Our starting design is a nanobody of 112 residues, and its target is pullulanase from Bacillales, possibly just one domain of it.

Here is the target: MLTVKSYIVGQIKDPFGIISGKRYEFMVHLDIAEDDELFVDGGVSARTIVKVEDDVTSIVSYDLLGTATHQLLEFDLEEDEEAELLQFCKENLPKE

And here is the starting binder: EVQLVESGGGLVQAGGSLRLSCVASGIIVRNHHMAWYRQPPGNERDWVATIFGEETFYADSVKGRFTVSRDNAKNTLYLQMNSLEPEDTATYYCWDGMNRIWGQGTLVTVSS

The predicted pose of the binder on its target:
Amino acid sequence: MLTVKSYIVGQIKDPFGIISGKRYEFMVHLDIAEDDELFVDGGVSARTIVKVEDDVTSIVSYDLLGTATHQLLEFDLEEDEEAELLQFCKENLPKE
Amino acid sequence: EVQLVESGGGLVQAGGSLRLSCVASGIIVRNHHMAWYRQPPGNERDWVATIFGEETFYADSVKGRFTVSRDNAKNTLYLQMNSLEPEDTATYYCWDGMNRIWGQGTLVTVSS
Repeated sequence: MLTVKSYIVGQIKDPFGIISGKRYEFMVHLDIAEDDELFVDGGVSARTIVKVEDDVTSIVSYDLLGTATHQLLEFDLEEDEEAELLQFCKENLPKE
Repeated sequence: EVQLVESGGGLVQAGGSLRLSCVASGIIVRNHHMAWYRQPPGNERDWVATIFGEETFYADSVKGRFTVSRDNAKNTLYLQMNSLEPEDTATYYCWDGMNRIWGQGTLVTVSS
């Protein structure tokens, strides 16, 4: 079960109209317990690219990063965790 | 176009203080994952401090001496450096992690 501590989101600009739908970049800082396998000093964030097209929201890609030092972490989320990440992004898309 | 411009570096004696500024254009600093890095002469760029929303993170070597903050009205990221040591001598860079953009850097020299 993923718990989100905080997040930042921005819409990816497509001035040439090349991308179908709208794309967003989330930086999702995860609240990971010290005894969890995913725990990293300095925090773990998911840099998540989300696509919204025809009212369907999906994850294009994600990376797990150290929040403090921005290093790529070579971990994958479990399927249920990735689904939770997607649901969080759906609920937090920018209104404007 | 996104630009980050650092300033405030200079020569300071050991034990002294400096405040670095990073003025941003093309982004809103409040909404970005931002950091300070430094590159000592002849060495690789090292992480110093990060600000993510209301959270701050520091390298062990600067904890208790350096403070990262921002002024949203001026769209500016700050690094307050206290109790400076000669080992803090470096070019300090502002980093925007969302766009992965560096500033041009500001040199800090700490003399004994």

Every structure and every effect on binding we discuss comes from a computer prediction of the interface, with nothing measured. Residues are numbered sequentially along each chain, without an antibody numbering scheme.

The binder sits across several target strands and a neighboring loop, Thr67 to His70. Binder residues His33, Tyr37, Trp47 and Thr50 hydrogen-bond to that loop's backbone, and His33, Tyr37 and Trp95 meet its His70. In CDR2, Phe52 lies on the strands, Phe57 rests on the loops, and Glu55 forms a salt bridge with target Lys5. In CDR3, Met98 touches target Ile8 and Met27, while Arg100 sits near another positive charge, target Arg47.

Each round mutates the best design so far, which we call the parent sequence.

## Round 1: F52L

F52L is predicted to be unfavorable for binding. In the parent sequence, this CDR2 ring packs against target Ser6, Tyr7, Ile8, Met27, His29 and Thr67. With leucine, the binder cannot be placed reliably, so we have no new contacts to read. Leucine is hydrophobic too, but may be too small to cover so broad a patch. We keep Phe52.

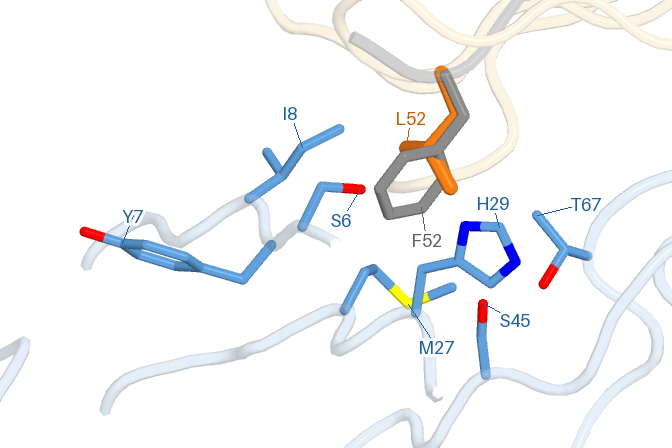
F52L laid onto the parent's pose near target Ile8, Met27, His29 and Thr67, with the old side chain gray, the new one orange and target residues blue. Throughout, dashed lines are the polar contacts of just the one model drawn; the discussion ignores those that don't recur across predictions.

## Round 2: F57L

Computational scoring of F57L suggests poorer binding to the target. The binder's Phe57, also in CDR2, rests on target Gly42, Thr67 and Ala68, and the leucine variant has no dependable pose. Small loop residues leave backbone exposed, which a flat ring plausibly covers better than a branched chain. Phe57 stays.

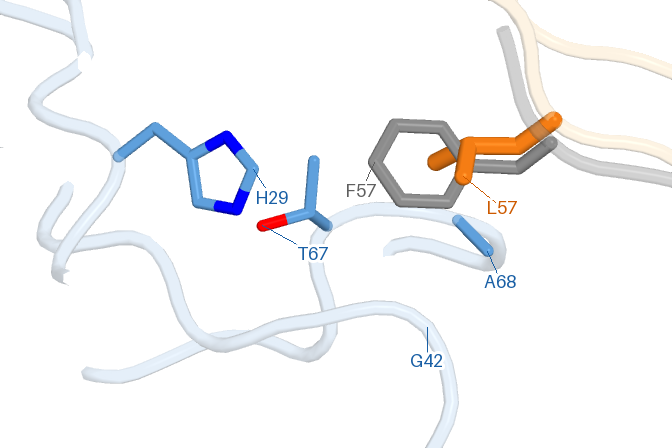
F57L beside target His29, Gly42, Thr67 and Ala68.

## Round 3: F52M

Introduced into this binder, F52M is a predicted setback for binding. Methionine is long and flexible, so we might imagine it adapting to the patch around target Ile8 and Met27, yet the binder's placement becomes uncertain. Taken with leucine, this suggests that the ring's shape matters as well as its hydrophobicity. We discard the mutation.

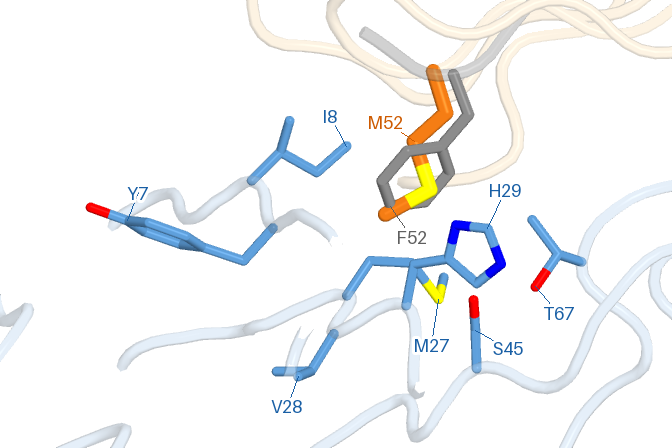
F52M among target Tyr7, Ile8, Met27, His29 and Thr67.

## Round 4: F57S, W95H, R100E

After F57S, W95H and R100E together, the binder is expected to bind more loosely. Two aromatic side chains shrink: Phe57 on the target loops, and Trp95 in CDR3 against target His70. Glutamate at binder position 100 could in principle attract target Arg47, but no trustworthy pose emerges, and we cannot separate the three effects. None is kept.

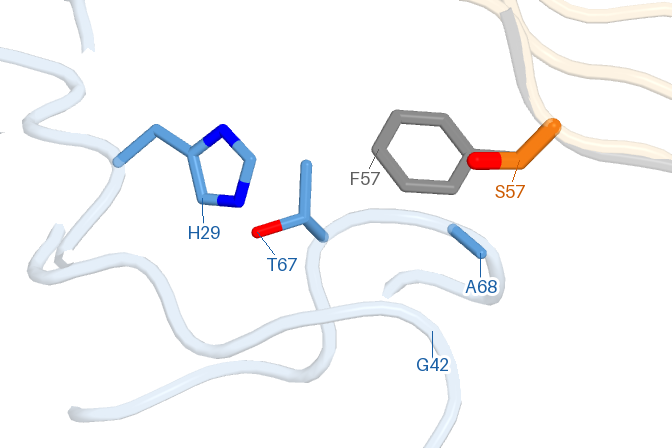
F57S laid onto the parent's pose, near target Gly42, Thr67 and Ala68.

## Round 5: I28T, G53V, R100N

In the prediction, the combination of I28T, G53V and R100N seems to hurt binding. The binder's Ile28 in CDR1 and Gly53 in CDR2 have no steady target contact, and asparagine removes the positive charge near target Arg47. Even so, the pose becomes unreliable. The contacts do not explain this, and the parent sequence stands.

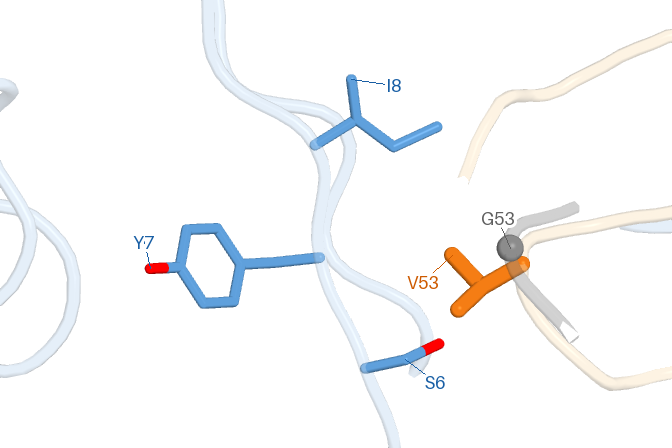
G53V near target Ser6, Tyr7 and Ile8.

## Round 6: R100Y

By computation, R100Y makes the binder bind the target worse. Here the charge near target Arg47 is removed on its own, and the resulting complex is poorly defined. Arginine may be contributing something that outweighs the repulsion, perhaps attraction to the nearby target Glu25. Arg100 remains.

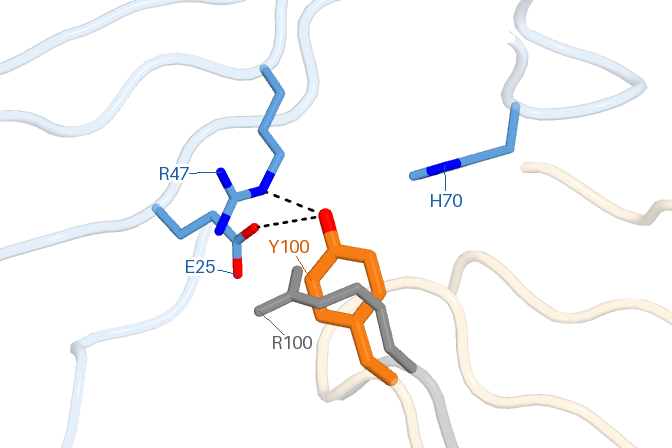
R100Y with target Glu25, Arg47 and His70.

## Round 7: G97H

G97H is predicted to be favorable for binding. The CDR3 glycine has no steady contact, whereas histidine packs against target His70. The surroundings adjust too: binder His32 reaches target Ile8, Phe57 reaches Gly43, and Met98 reaches Glu25. Meanwhile, binder His33 loses its contacts with His70, and Tyr37 loses its hydrogen bond to it. The gain may come from the new ring or from this wider resettling. This becomes the parent sequence.

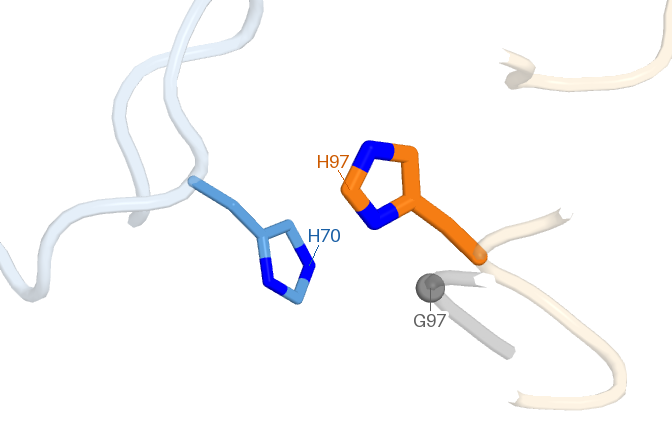
G97H next to target His70.

## Round 8: G53I

Scoring G53I suggests weaker binding in the model. The binder's Gly53 only grazes target Ser6, and isoleucine leaves the docking uncertain. A branched side chain may crowd the target strand or strain the CDR2 backbone, which would also fit the earlier variant containing valine. We keep glycine.

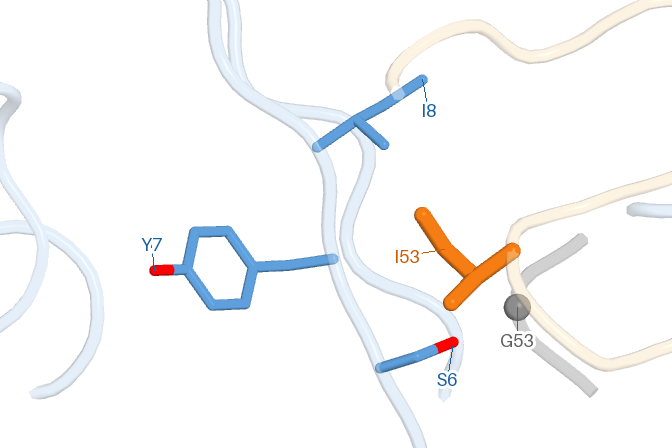
G53I alongside target Ser6, Tyr7 and Ile8.

## Round 9: F52I, F57Q, R100Y

Introduced together, F52I, F57Q and R100Y are a large predicted setback. They remove both CDR2 rings, along with the salt bridge that binder Arg100 makes to target Glu25 in this parent. No reliable complex results. Each position has already fared poorly when mutated alone, so all three could contribute, and we keep none of them.

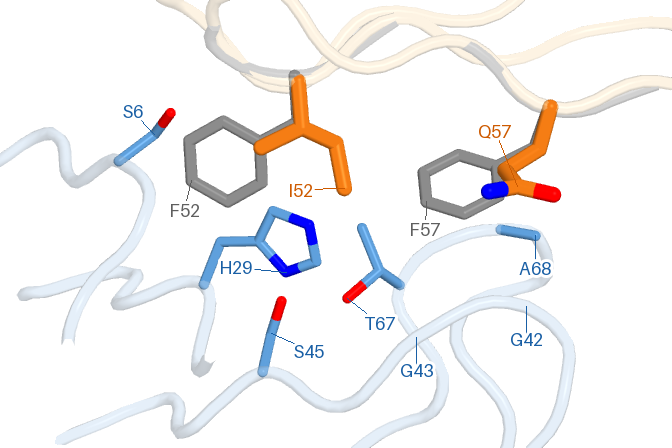
F52I and F57Q laid onto the parent's pose, near target Ser6, His29, Gly42, Thr67 and Ala68.

## Round 10: H33Y, A35L, M98F

After H33Y, A35L and M98F, the binder is expected to bind much more tightly. In CDR1, Tyr33 keeps histidine's hydrogen bond to the backbone of target Thr67 and packs against Met27 and His70. Leu35 reaches His70, where alanine made no steady contact. In CDR3, Phe98 covers target Ile8, Glu25 and Met27, where methionine touched Ile8, Val9 and Glu25.

Binder His97 also gains a hydrogen bond to target Glu25 and contact with Met27, although Phe52 slips off Ser6 and Tyr7. Larger side chains plausibly fill the space around Met27 and His70, but this round cannot credit any single mutation. All three enter the parent sequence.

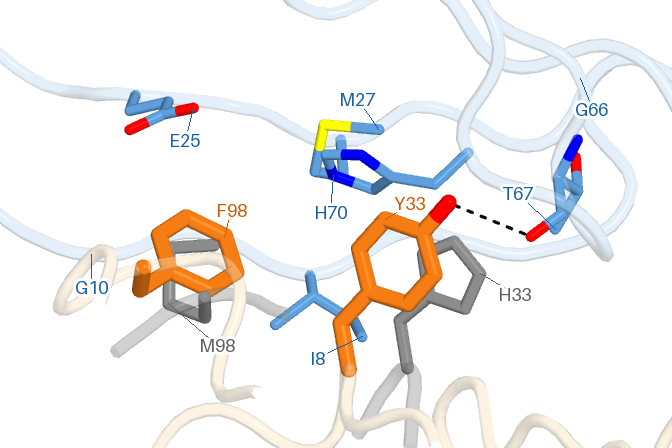
H33Y and M98F with target Ile8, Glu25, Met27, Thr67 and His70.

## Round 11: H32N, L35A, H97G

In the prediction, combining H32N, L35A and H97G seems to hurt binding badly. In CDR1, Asn32 only brushes target Ile8, which histidine packed against, and Ala35 no longer reaches His70. Gly97 gives up hydrogen bonds to target Glu25 and His70, plus packing on Met27 and Arg47. Thinner coverage of His70 is one possible cause, but the mutations are confounded. We keep the parent sequence.

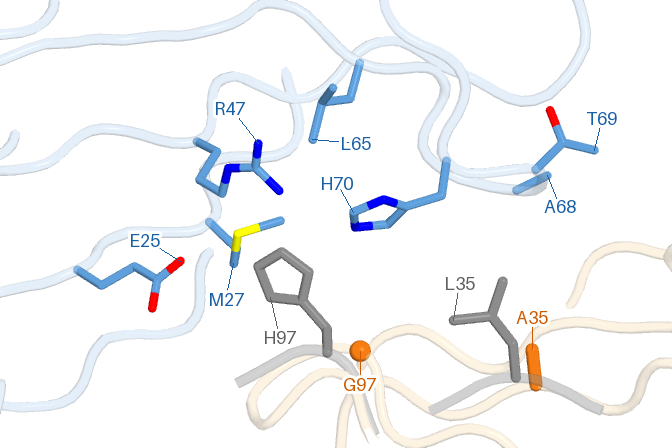
H97G and L35A near target Glu25, Met27, Arg47 and His70.

## Round 12: F98T

By computation, F98T makes the binder bind the target far worse. The binder's Phe98 spans target Ile8, Glu25 and Met27, and with threonine the placement is unresolved. A short, polar side chain probably cannot cover a patch that both methionine and phenylalanine reach. Phe98 stays.

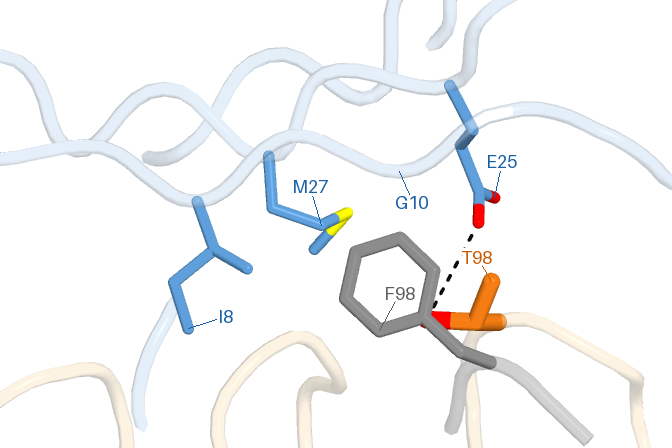
F98T facing target Ile8, Gly10, Glu25 and Met27.

## Round 13: Y33D

Y33D is predicted to be strongly unfavorable for binding. The binder's Tyr33 packs on target Met27 and His70 while hydrogen-bonding to the Thr67 backbone. Aspartate gives no credible pose, perhaps because it is too short for those jobs and brings a charge toward a hydrophobic methionine. We discard it.

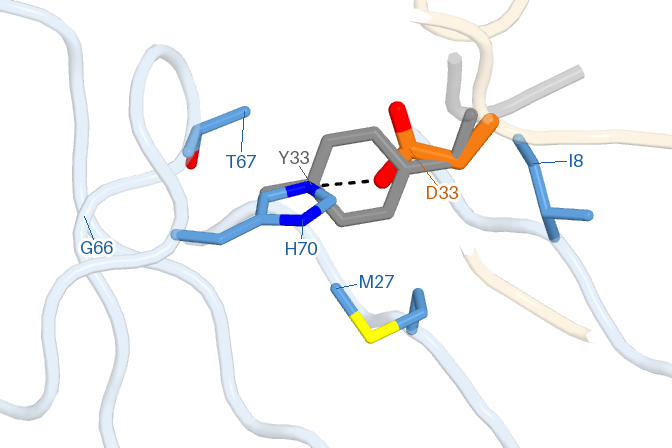
Y33D near target Met27, Gly66, Thr67 and His70.

## Round 14: T50R

Computational scoring of T50R suggests much poorer binding. The binder's Thr50, in CDR2, sits against target Ala68 and hydrogen-bonds to its backbone. With arginine, the model finds no convincing arrangement. Such a close approach probably leaves little room for a long, charged side chain, so Thr50 is retained.

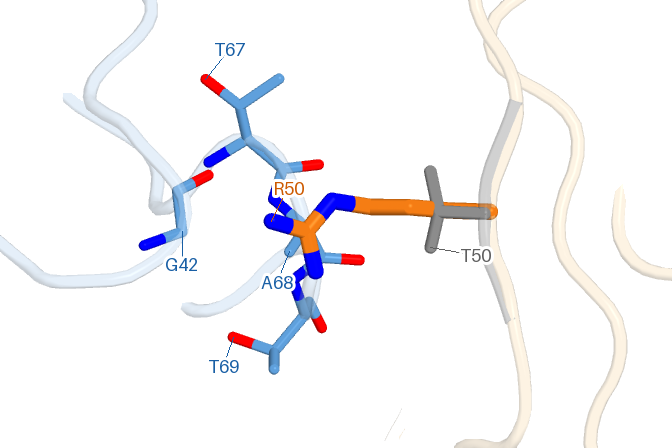
T50R laid onto the parent's pose, beside target Thr67, Ala68 and Thr69.

## Round 15: F52N

Introduced into this binder, F52N is a major predicted setback. Here the ring packs against target Ile8, Met27, His29 and Thr67, and asparagine leaves the pose in doubt. It is smaller and polar, and like the other replacements it lacks the broad aromatic face this patch appears to prefer. Phe52 stays.

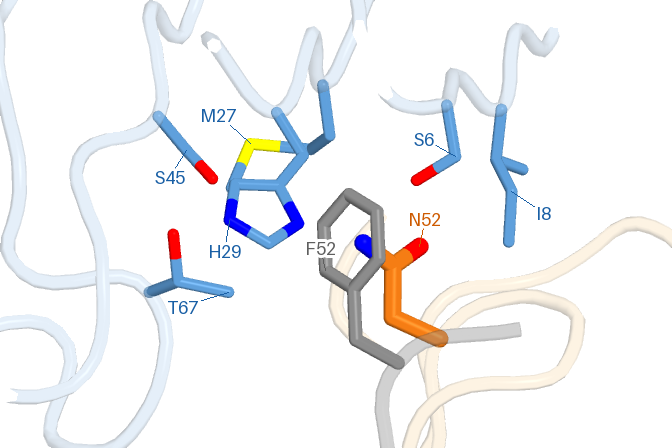
F52N among target Ile8, Met27, His29 and Thr67.

## Round 16: Y33H

After Y33H, the binder is expected to bind far more loosely. This restores the starting residue, yet the complex can no longer be placed with confidence. Histidine could bond to target Thr67 in earlier designs, so tyrosine's advantage may be its longer reach across Met27 and His70. With this reversal isolated, we have good evidence for Tyr33 in this background, and we keep it.

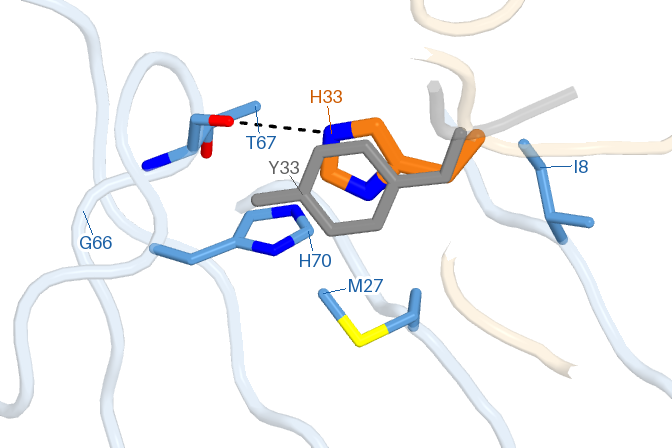
Y33H near target Ile8, Met27, Thr67 and His70.

## Round 17: H32S

In the prediction, H32S seems to help binding. The binder's His32 packs against target Ile8, whereas serine hardly touches it, and binder Phe52 regains contact with target Tyr7. A smaller residue may let CDR2 settle, although the contacts do not clearly explain the gain. Ser32 joins the parent sequence.

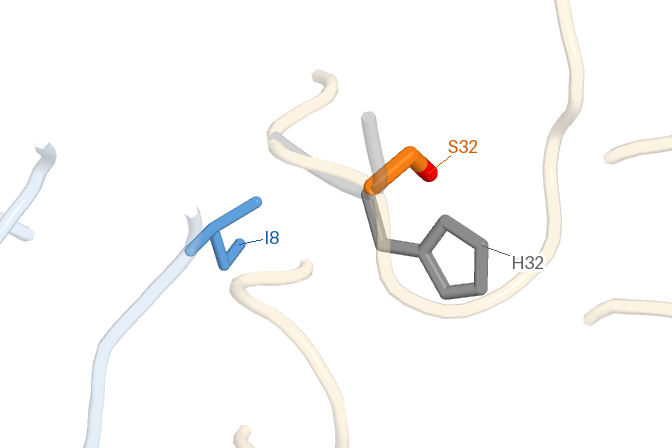
H32S beside target Ile8.

## Round 18: H97G

By computation, H97G makes the binder bind the target about the same. Glycine loses the hydrogen bonds to target Glu25 and His70, and only skims Met27 and His70. Binder Leu35 also leaves His70, but Trp95 moves against it and Phe98 reaches target Gly10, which may compensate.

So histidine, helpful earlier, looks dispensable in this background. That hints that the drop in round 11 involved Ala35, Asn32 or the combination. With no gain here, His97 stays.

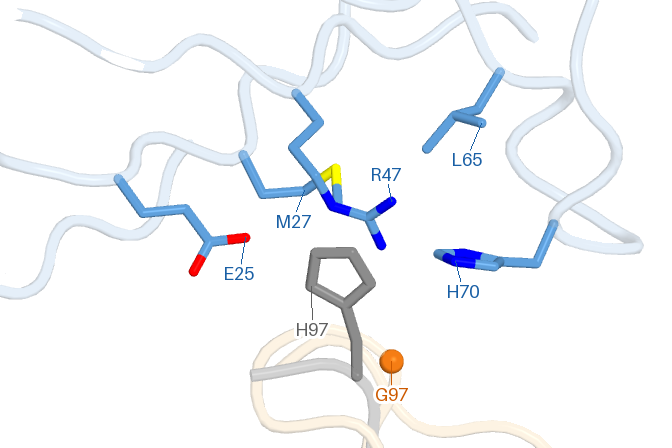
H97G with target Glu25, Met27, Arg47 and His70.

## What this target wants

The best design comes from round 17 and carries H32S, H33Y, A35L, G97H and M98F. Its interface is confidently modelled, and its predicted binding is far better than the start's.

Here is its sequence: EVQLVESGGGLVQAGGSLRLSCVASGIIVRNSYMLWYRQPPGNERDWVATIFGEETFYADSVKGRFTVSRDNAKNTLYLQMNSLEPEDTATYYCWDHFNRIWGQGTLVTVSS

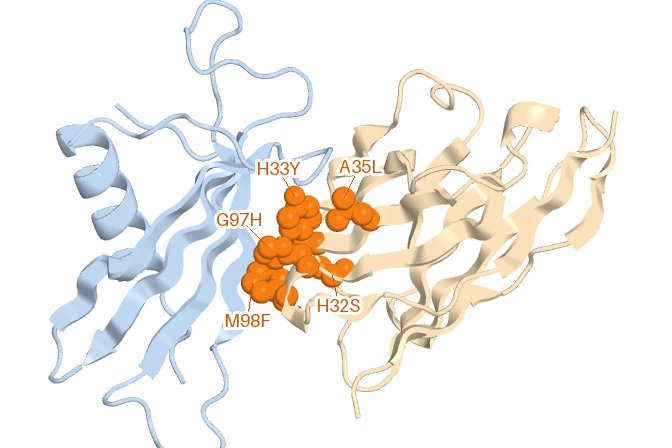
The final complex, with the target pale blue, the binder pale orange and the side chains that differ from the start as orange spheres.

The predictions favor aromatic coverage of the target strands around Ile8 and Met27, supplied by binder Phe52, Phe98 and Tyr33, with Phe57 over the adjacent loops. Along the target's Thr67 to His70 loop, they favor backbone hydrogen bonds from Tyr33, Trp47 and a compact Thr50. Leu35 and His97 pack against target His70, though leucine was never tested alone and histidine's value depends on its neighbors.

The preferred design also pairs binder Glu55 with target Lys5, and binder Arg100 with target Glu25, despite the nearby Arg47. It has small residues at binder positions 32 and 53, serine and glycine.

What the predictions disfavor is shrinking those aromatic side chains, putting bulk at binder position 50 or 53, and replacing Arg100 simply because it sits near a like charge.